The target is an IucA/IucC-like C-terminal domain-containing protein from Tumebacillus: MTTISVCDLLEGPHLRHHIESIARRLGTDDLAAAASLFQKRYCGKLLSSVLNPLTRLRVGILAPAEALDIVLEDDLPAEVVLHAPQTRMVNLHDAQEEDRLRSEVFRALFDDNLGRLSMRIASEIGVSLRVLWGNIGNYGCWLYEDVLLQDPDLQDRARRDFEALMACPGMDKTPPLACSCQKVFVEDAEPPRWARVRQTCCLAYKFEGRTPCYTCPRLSMAQRAELLPKPIPAP

The starting design is a 71-residue minibinder: MSKEDAEKELQELLQAALKLVQDVFQEIQPYEDDSEYQSEIYKQLNEALKKQFDRIKEFIRAVRKEQEEDN

The binder lays two helices, joined by a loop, against the target. The site includes a helical stretch from target K40 to L57, strand residues around E79, a helix carrying Y139 and W142, and a tail running through I232. All structures and outcomes here come from computational prediction, and none is measured. Each round makes substitutions in the binder and is compared with the running best.

## Round 1

Q: On the first helix, binder L14 grazes target P53, L57, V59 and T87, while K19 forms a salt bridge with target E79. What does L14F/K19N do?

A: It comes out far behind in the prediction, with no reliable binding pose. Asparagine gives up the charge pairing, and phenylalanine may crowd its neighbors. Either could be responsible.

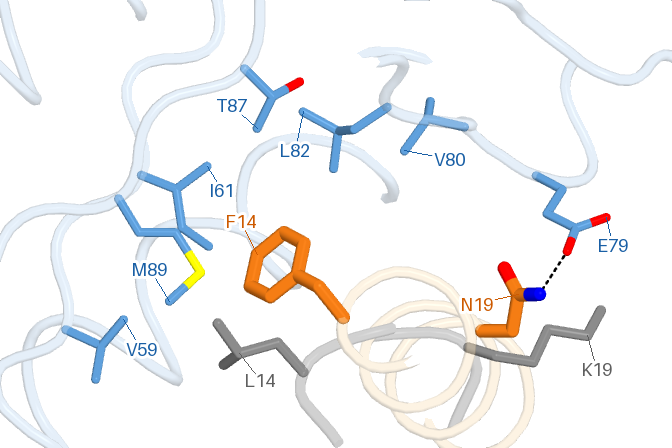
L14F/K19N near target V59, I61 and E79, with old side chains gray, new ones orange and target residues blue. These views use one predicted model apiece and draw its polar contacts as dashes; the description keeps to bonds found in a majority of the models.

## Round 2

Q: Binder Q22 hydrogen-bonds to target S49 and the V80 backbone, nestled against K45 and E79. Loop residues E32 and D33 touch the target only lightly. How does Q22Y/E32Q/D33Q fare?

A: The prediction puts it far behind and cannot place the binder confidently. A rigid tyrosine ring probably cannot reproduce the amide's hydrogen bonds, though the loop also loses its acidic pair.

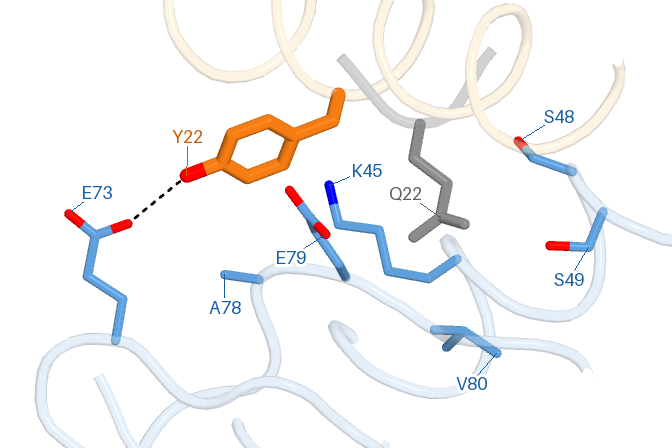
Q22Y beside target K45, S49, E79 and V80.

## Round 3

Q: Binder E7 has no lasting target contact, and V21 rests against target S48 and N52. What follows from E7N/V21Y?

A: This pair comes out far behind, without a dependable pose. Valine sits directly against the target helix, so tyrosine's bulk is the likelier cause.

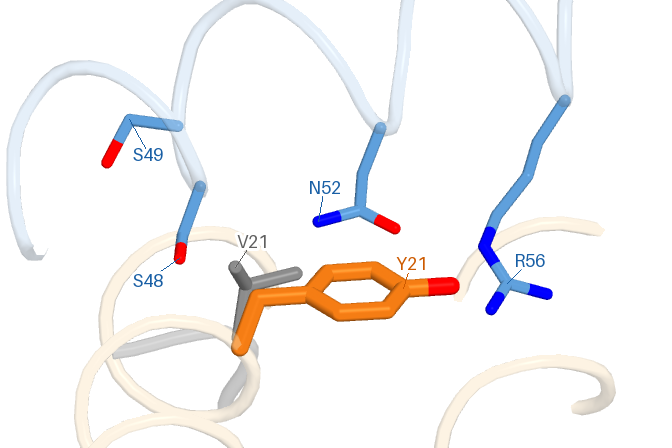
V21Y beside target S48, S49 and N52.

## Round 4

Q: On the second helix, binder L49 brushes target R56, and F53 lies across target N52, P53, R56 and L57. Where does L49D/F53L land?

A: It lands far behind in the prediction, and no convincing complex forms. Leucine covers less surface than phenylalanine, while aspartate puts a charge where a hydrophobic side chain may have supported the binder's fold.

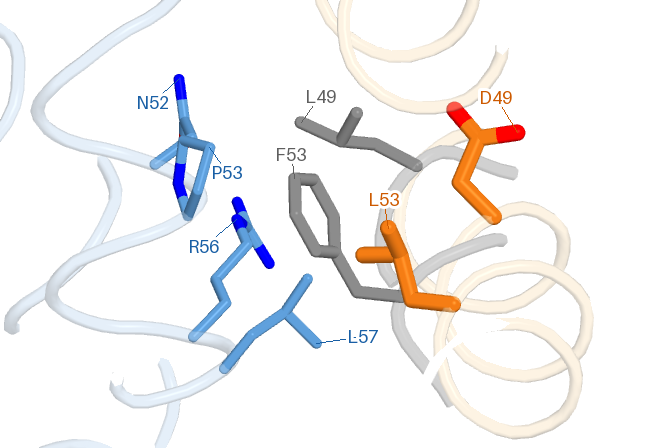
F53L and L49D near target N52, P53, R56 and L57.

## Round 5

Q: Binder V21 meets target S48 and N52, and Q22 bonds to target S49 and V80. What happens with V21I/Q22T?

A: The design comes out far behind, its placement uncertain. Isoleucine adds little bulk, but threonine is short and branched and may not reach the partners of the glutamine it replaces.

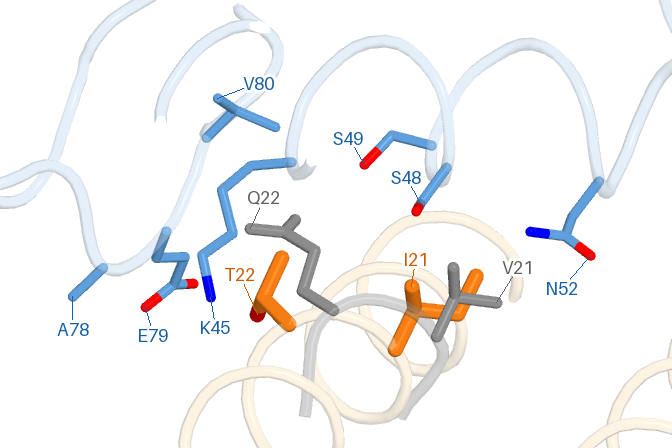
Q22T and V21I beside target S48, S49, N52 and V80.

## Round 6

Q: Binder Q15 hydrogen-bonds to the backbone of target L82, and K43 leans on target I232. How does Q15R/K43F compare?

A: It comes out ahead in the prediction and becomes the running best. R15 holds no steady contact, while F43 stays on I232. Binder S35 gains a hydrogen bond to the target L228 backbone, although F25 leaves target V147 and S39 leaves I232. An aromatic ring plausibly suits isoleucine better than lysine does, but neither substitution is tested alone.

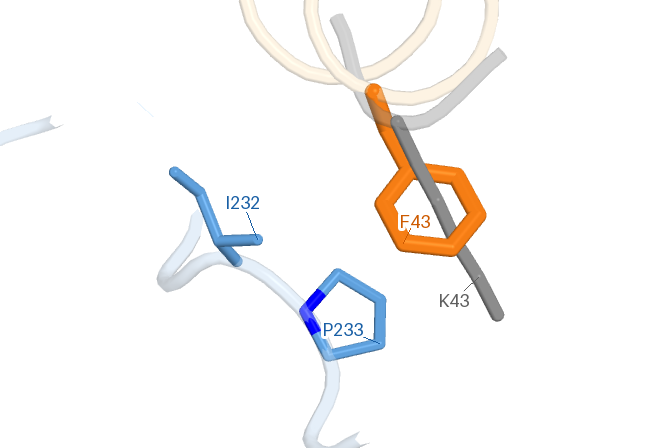
K43F beside target I232 and P233.

## Round 7

Q: Binder F25 sits against target S48, W142 and L143, and D33 against target T211. What is the effect of F25L/D33Q?

A: The prediction has it about level, so the running best stays. L25 contacts target K45 and W142, while Q33 only skims T211 and L227. Binder Q26 picks up target E73 and A78, and V21 loses N52. Position 25 apparently can do without a ring, and position 33 without a charge.

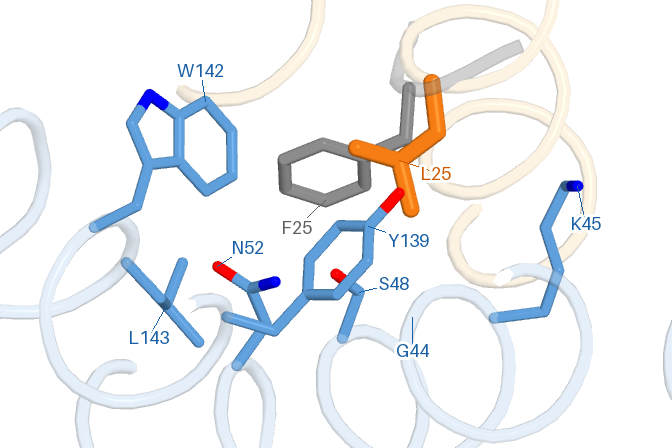
F25L among target K45, S48, W142 and L143.

## Round 8

Q: Binder L14 lies at the edge of target P53, L57, V59 and T87, and F43 covers target I232. What does L14S/F43L bring?

A: It falls far behind in the prediction, with no trustworthy pose. Both substitutions remove hydrophobic surface. L14's light contacts hardly explain so large a loss, though it may also support the binder's own packing.

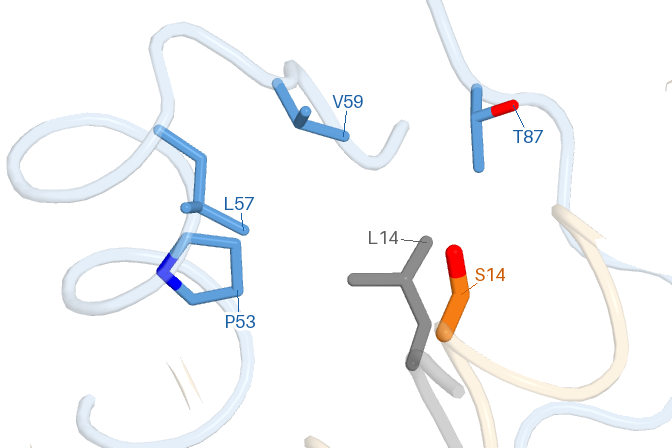
L14S near target P53, L57, V59 and T87.

## Round 9

Q: Binder L10 rests on target M89, and E36 forms a salt bridge with target K230. How does L10M/E36D do?

A: This variant comes out behind. M10 has no steady partner, and D36 scarcely reaches K230. Binder S35 and S39 also lose contacts with the target's tail, although L14 gains target I61 and E32 pairs with R41. Aspartate keeps the charge but is probably too short here, and the loss at M89 may contribute.

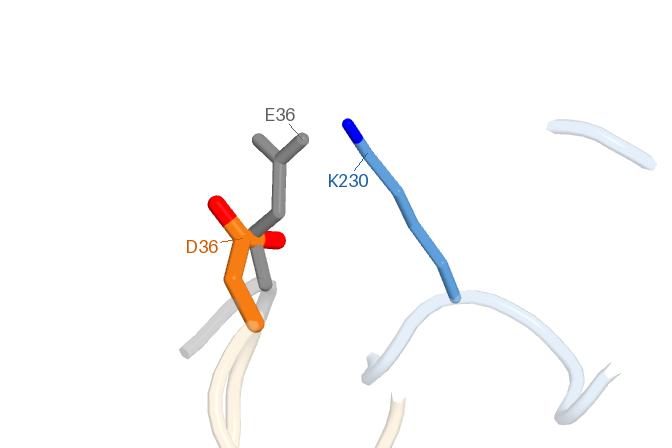
E36D beside target K230.

## Round 10

Q: Binder L18 contacts target S49 and P53, with L14 grazing the same patch and F53 spanning target N52, P53, R56 and L57. What comes of L14N/L18N/F53S?

A: The prediction leaves it far behind and finds no credible pose. Turning all these side chains polar probably strips the hydrophobic cover from target P53 and L57.

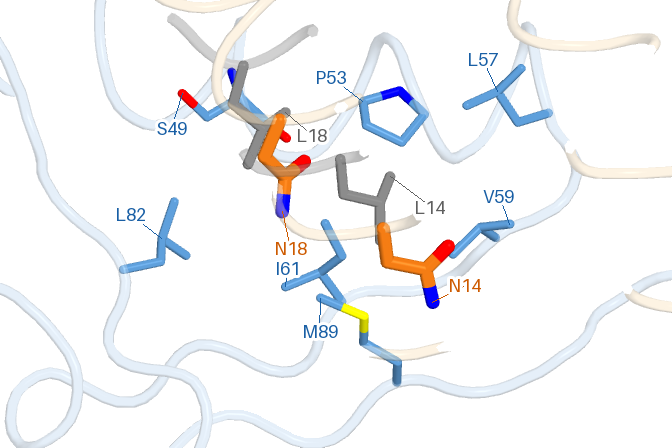
L18N and L14N near target S49, P53, L57 and I61.

## Round 11

Q: Binder V21 touches target S48 and N52, Q22 bonds to target K45, S49 and V80, and F25 meets target S48, W142 and L143. What about V21I/Q22N/F25M?

A: The trio comes out ahead in the prediction and is carried forward as the running best. I21 adds contact with target S49. N22 lets go of K45 but keeps the hydrogen bonds to S49 and the V80 backbone. M25 lies along target G44, K45, S48, Y139 and W142. Binder L18 trades target P53 for I61, K19 pairs with E79, and Q26 bonds to E73.

Flexible methionine may fit between the target helices more snugly than a ring, though credit cannot be divided. Since V21I also appears in round 5, that loss now points more toward threonine at 22.

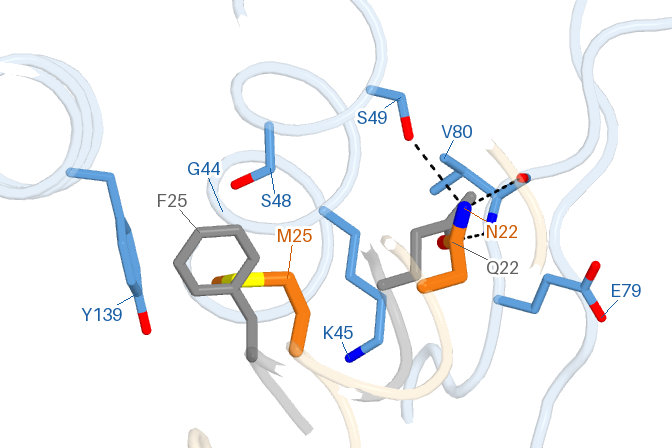
Q22N and F25M among target G44, K45, S49, V80 and Y139.

## Round 12

Q: Binder L18 contacts target S49 and I61, N22 bonds to target S49 and V80, and S39 brushes target P229. How does L18Y/N22W/S39F turn out?

A: It comes out far behind, with no settled pose. The new rings probably overfill the interface, and tryptophan, like tyrosine earlier, lacks the amide that seems to suit position 22.

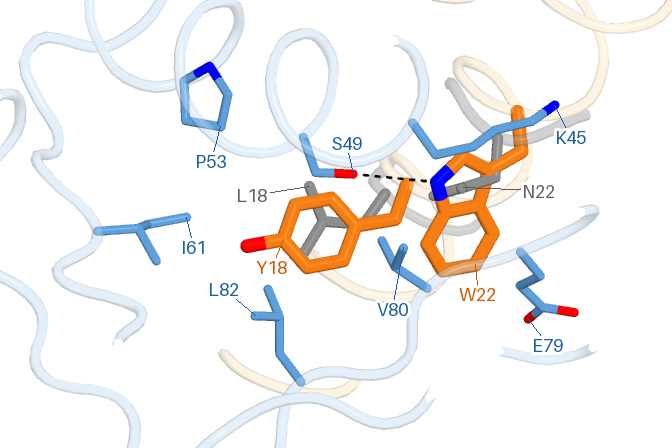
N22W and L18Y near target S49, I61, E79 and V80.

## Round 13

Q: Binder Q29 hydrogen-bonds to target K45, Y139 and the backbone of K40 and R41. Binder F43 covers target I232, and F53 spans N52, P53, R56 and L57. What does Q29K/F43E/F53L do?

A: The design comes out behind in the prediction. The binder shifts, K29 only skims target Y139 and W142, E43 loses I232, and L53 keeps just R56 and L57. Binder K19 also parts from target E79. Lysine cannot accept hydrogen bonds and may be repelled by this basic patch, while glutamate is a poor partner for isoleucine. A pose survives with L53, suggesting that L49D contributed in round 4.

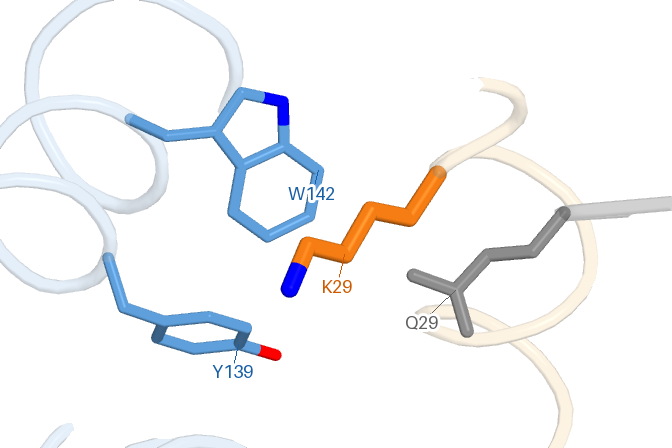
Q29K near target Y139 and W142, with the old binder laid onto the new pose.

## Round 14

Q: Binder L18 sits on target S49 and I61, and M25 stretches from target G44 to Y139 and W142. Where does L18F/M25K end up?

A: It ends up far behind in the prediction. In a shifted pose, F18 contacts target S49 and P53, while K25 only grazes Y139 and W142. Binder R15 takes over the salt bridge to target E79 from K19. Burying a positive charge beside target K45 is probably costly, and the larger residue at 18 may add strain.

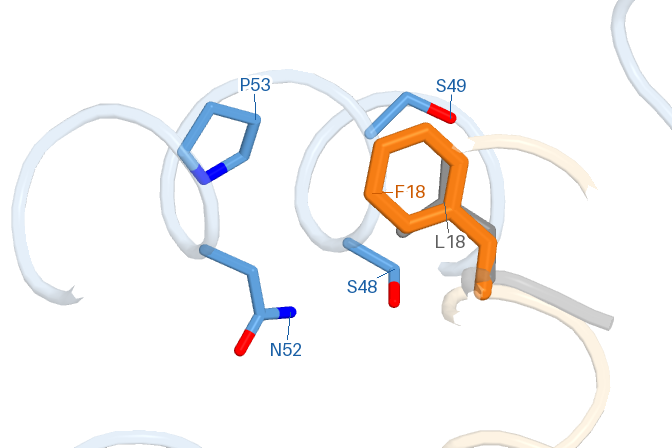
L18F beside target S48, S49, N52 and P53, with the old binder laid onto the new pose.

## Round 15

Q: Binder Q26 bonds to target K45 and E73, Q29 bonds to target K40, R41, K45 and Y139, and D33 touches target T211. What follows from Q26V/Q29N/D33E?

A: The prediction places it far behind. V26 hardly reaches K45, and N29 rests on target Y139 and W142 without the former hydrogen bonds. E33 gains a salt bridge to target K40, but binder L18, I21 and M25 each lose contact area. The polar network probably needs both the amide and the length of glutamine.

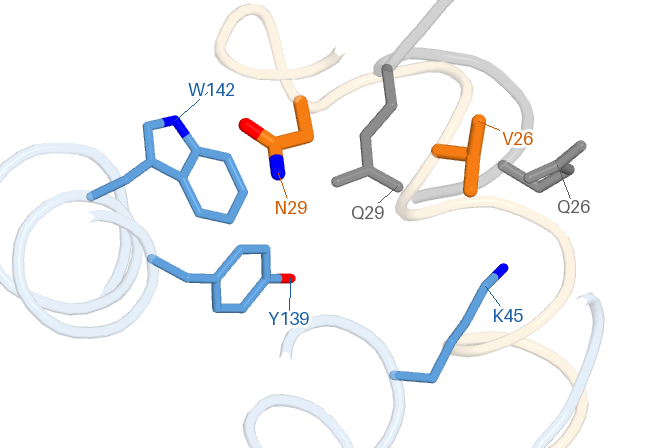
Q29N and Q26V near target K45, Y139 and W142, with the old binder laid onto the new pose.

## Round 16

Q: Binder E32 now forms salt bridges with target K40 and R210 and a hydrogen bond with Y139. Binder K50 brushes target R56 and D151, and I56 rests on L57. How does E32R/K50G/I56L fare?

A: It comes out far behind, lacking a reliable pose. Arginine at 32 would face like charges, a plausible cause, and glycine may also loosen the second helix.

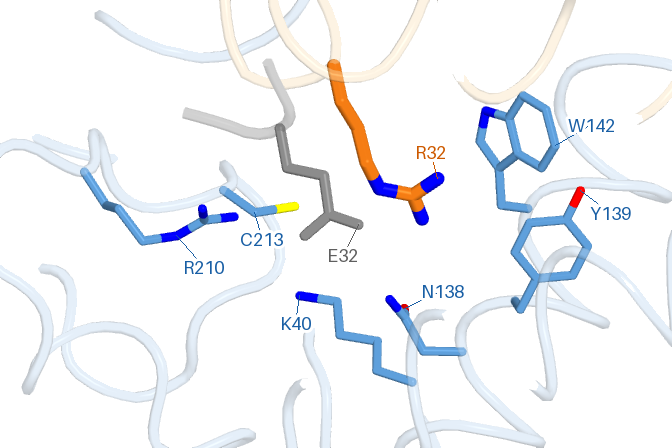
E32R among target K40, Y139, R210 and C213.

## Round 17

Q: Binder F53 covers target N52, P53, R56 and L57. Binder K50 lightly touches target R56 and D151, and R64 grazes M89, V90 and L92. What is the result of K50R/F53A/R64G?

A: The prediction sets it far behind, with the binder's position unresolved. Alanine leaves most of the ring's patch uncovered, as serine would in round 10, though glycine at 64 may also fray the helix.

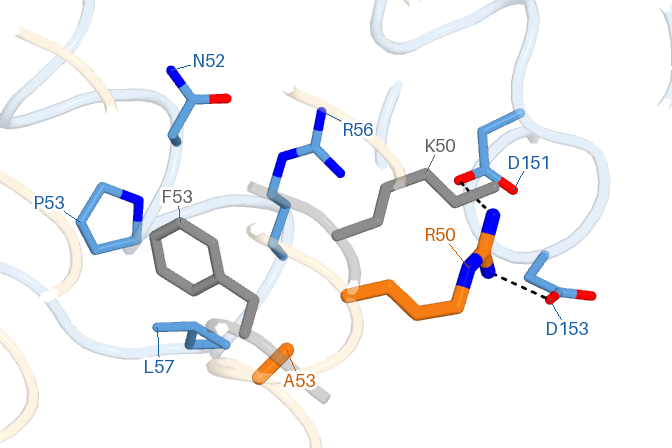
F53A and K50R near target P53, R56, L57 and D151.

## What the target wants

The overall best is the round 11 design, carrying Q15R/V21I/Q22N/F25M/K43F. It comes out far ahead of the start in the prediction, with a confidently modelled interface.

Its sequence is: MSKEDAEKELQELLRAALKLINDVMQEIQPYEDDSEYQSEIYFQLNEALKKQFDRIKEFIRAVRKEQEEDN

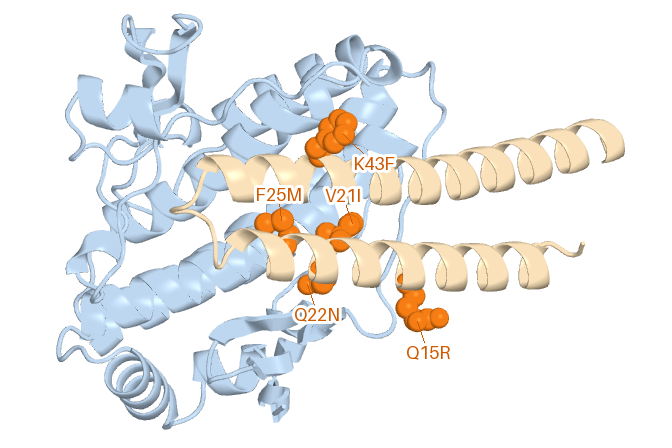
The final complex, with the target pale blue, the binder pale orange and side chains that differ from the start as orange spheres.

Because substitutions come in groups, the preferences at single positions are inferences. On the binder's first helix, the predictions favor moderately sized hydrophobic side chains: leucine at 14 and 18, isoleucine or valine at 21 against target S48, and methionine at 25 by target Y139 and W142, with phenylalanine and leucine also tolerated there. They favor amides alongside: asparagine or glutamine at 22 for target S49 and V80, and glutamine at 26 and 29 around target K45.

Charges do best opposite their complements, with binder K19 at target E79, E32 at K40 and R210, and E36 at K230. On the second helix, the predictions favor phenylalanine at 43 over target I232 and at 53 over target P53 and L57.

They disfavor rings at binder 14, 18, 21 and 22, positive charges at 25, 29 and 32, shorter side chains at 26, 29 and 36, and small or polar replacements for the hydrophobic residues at 14, 18 and 53.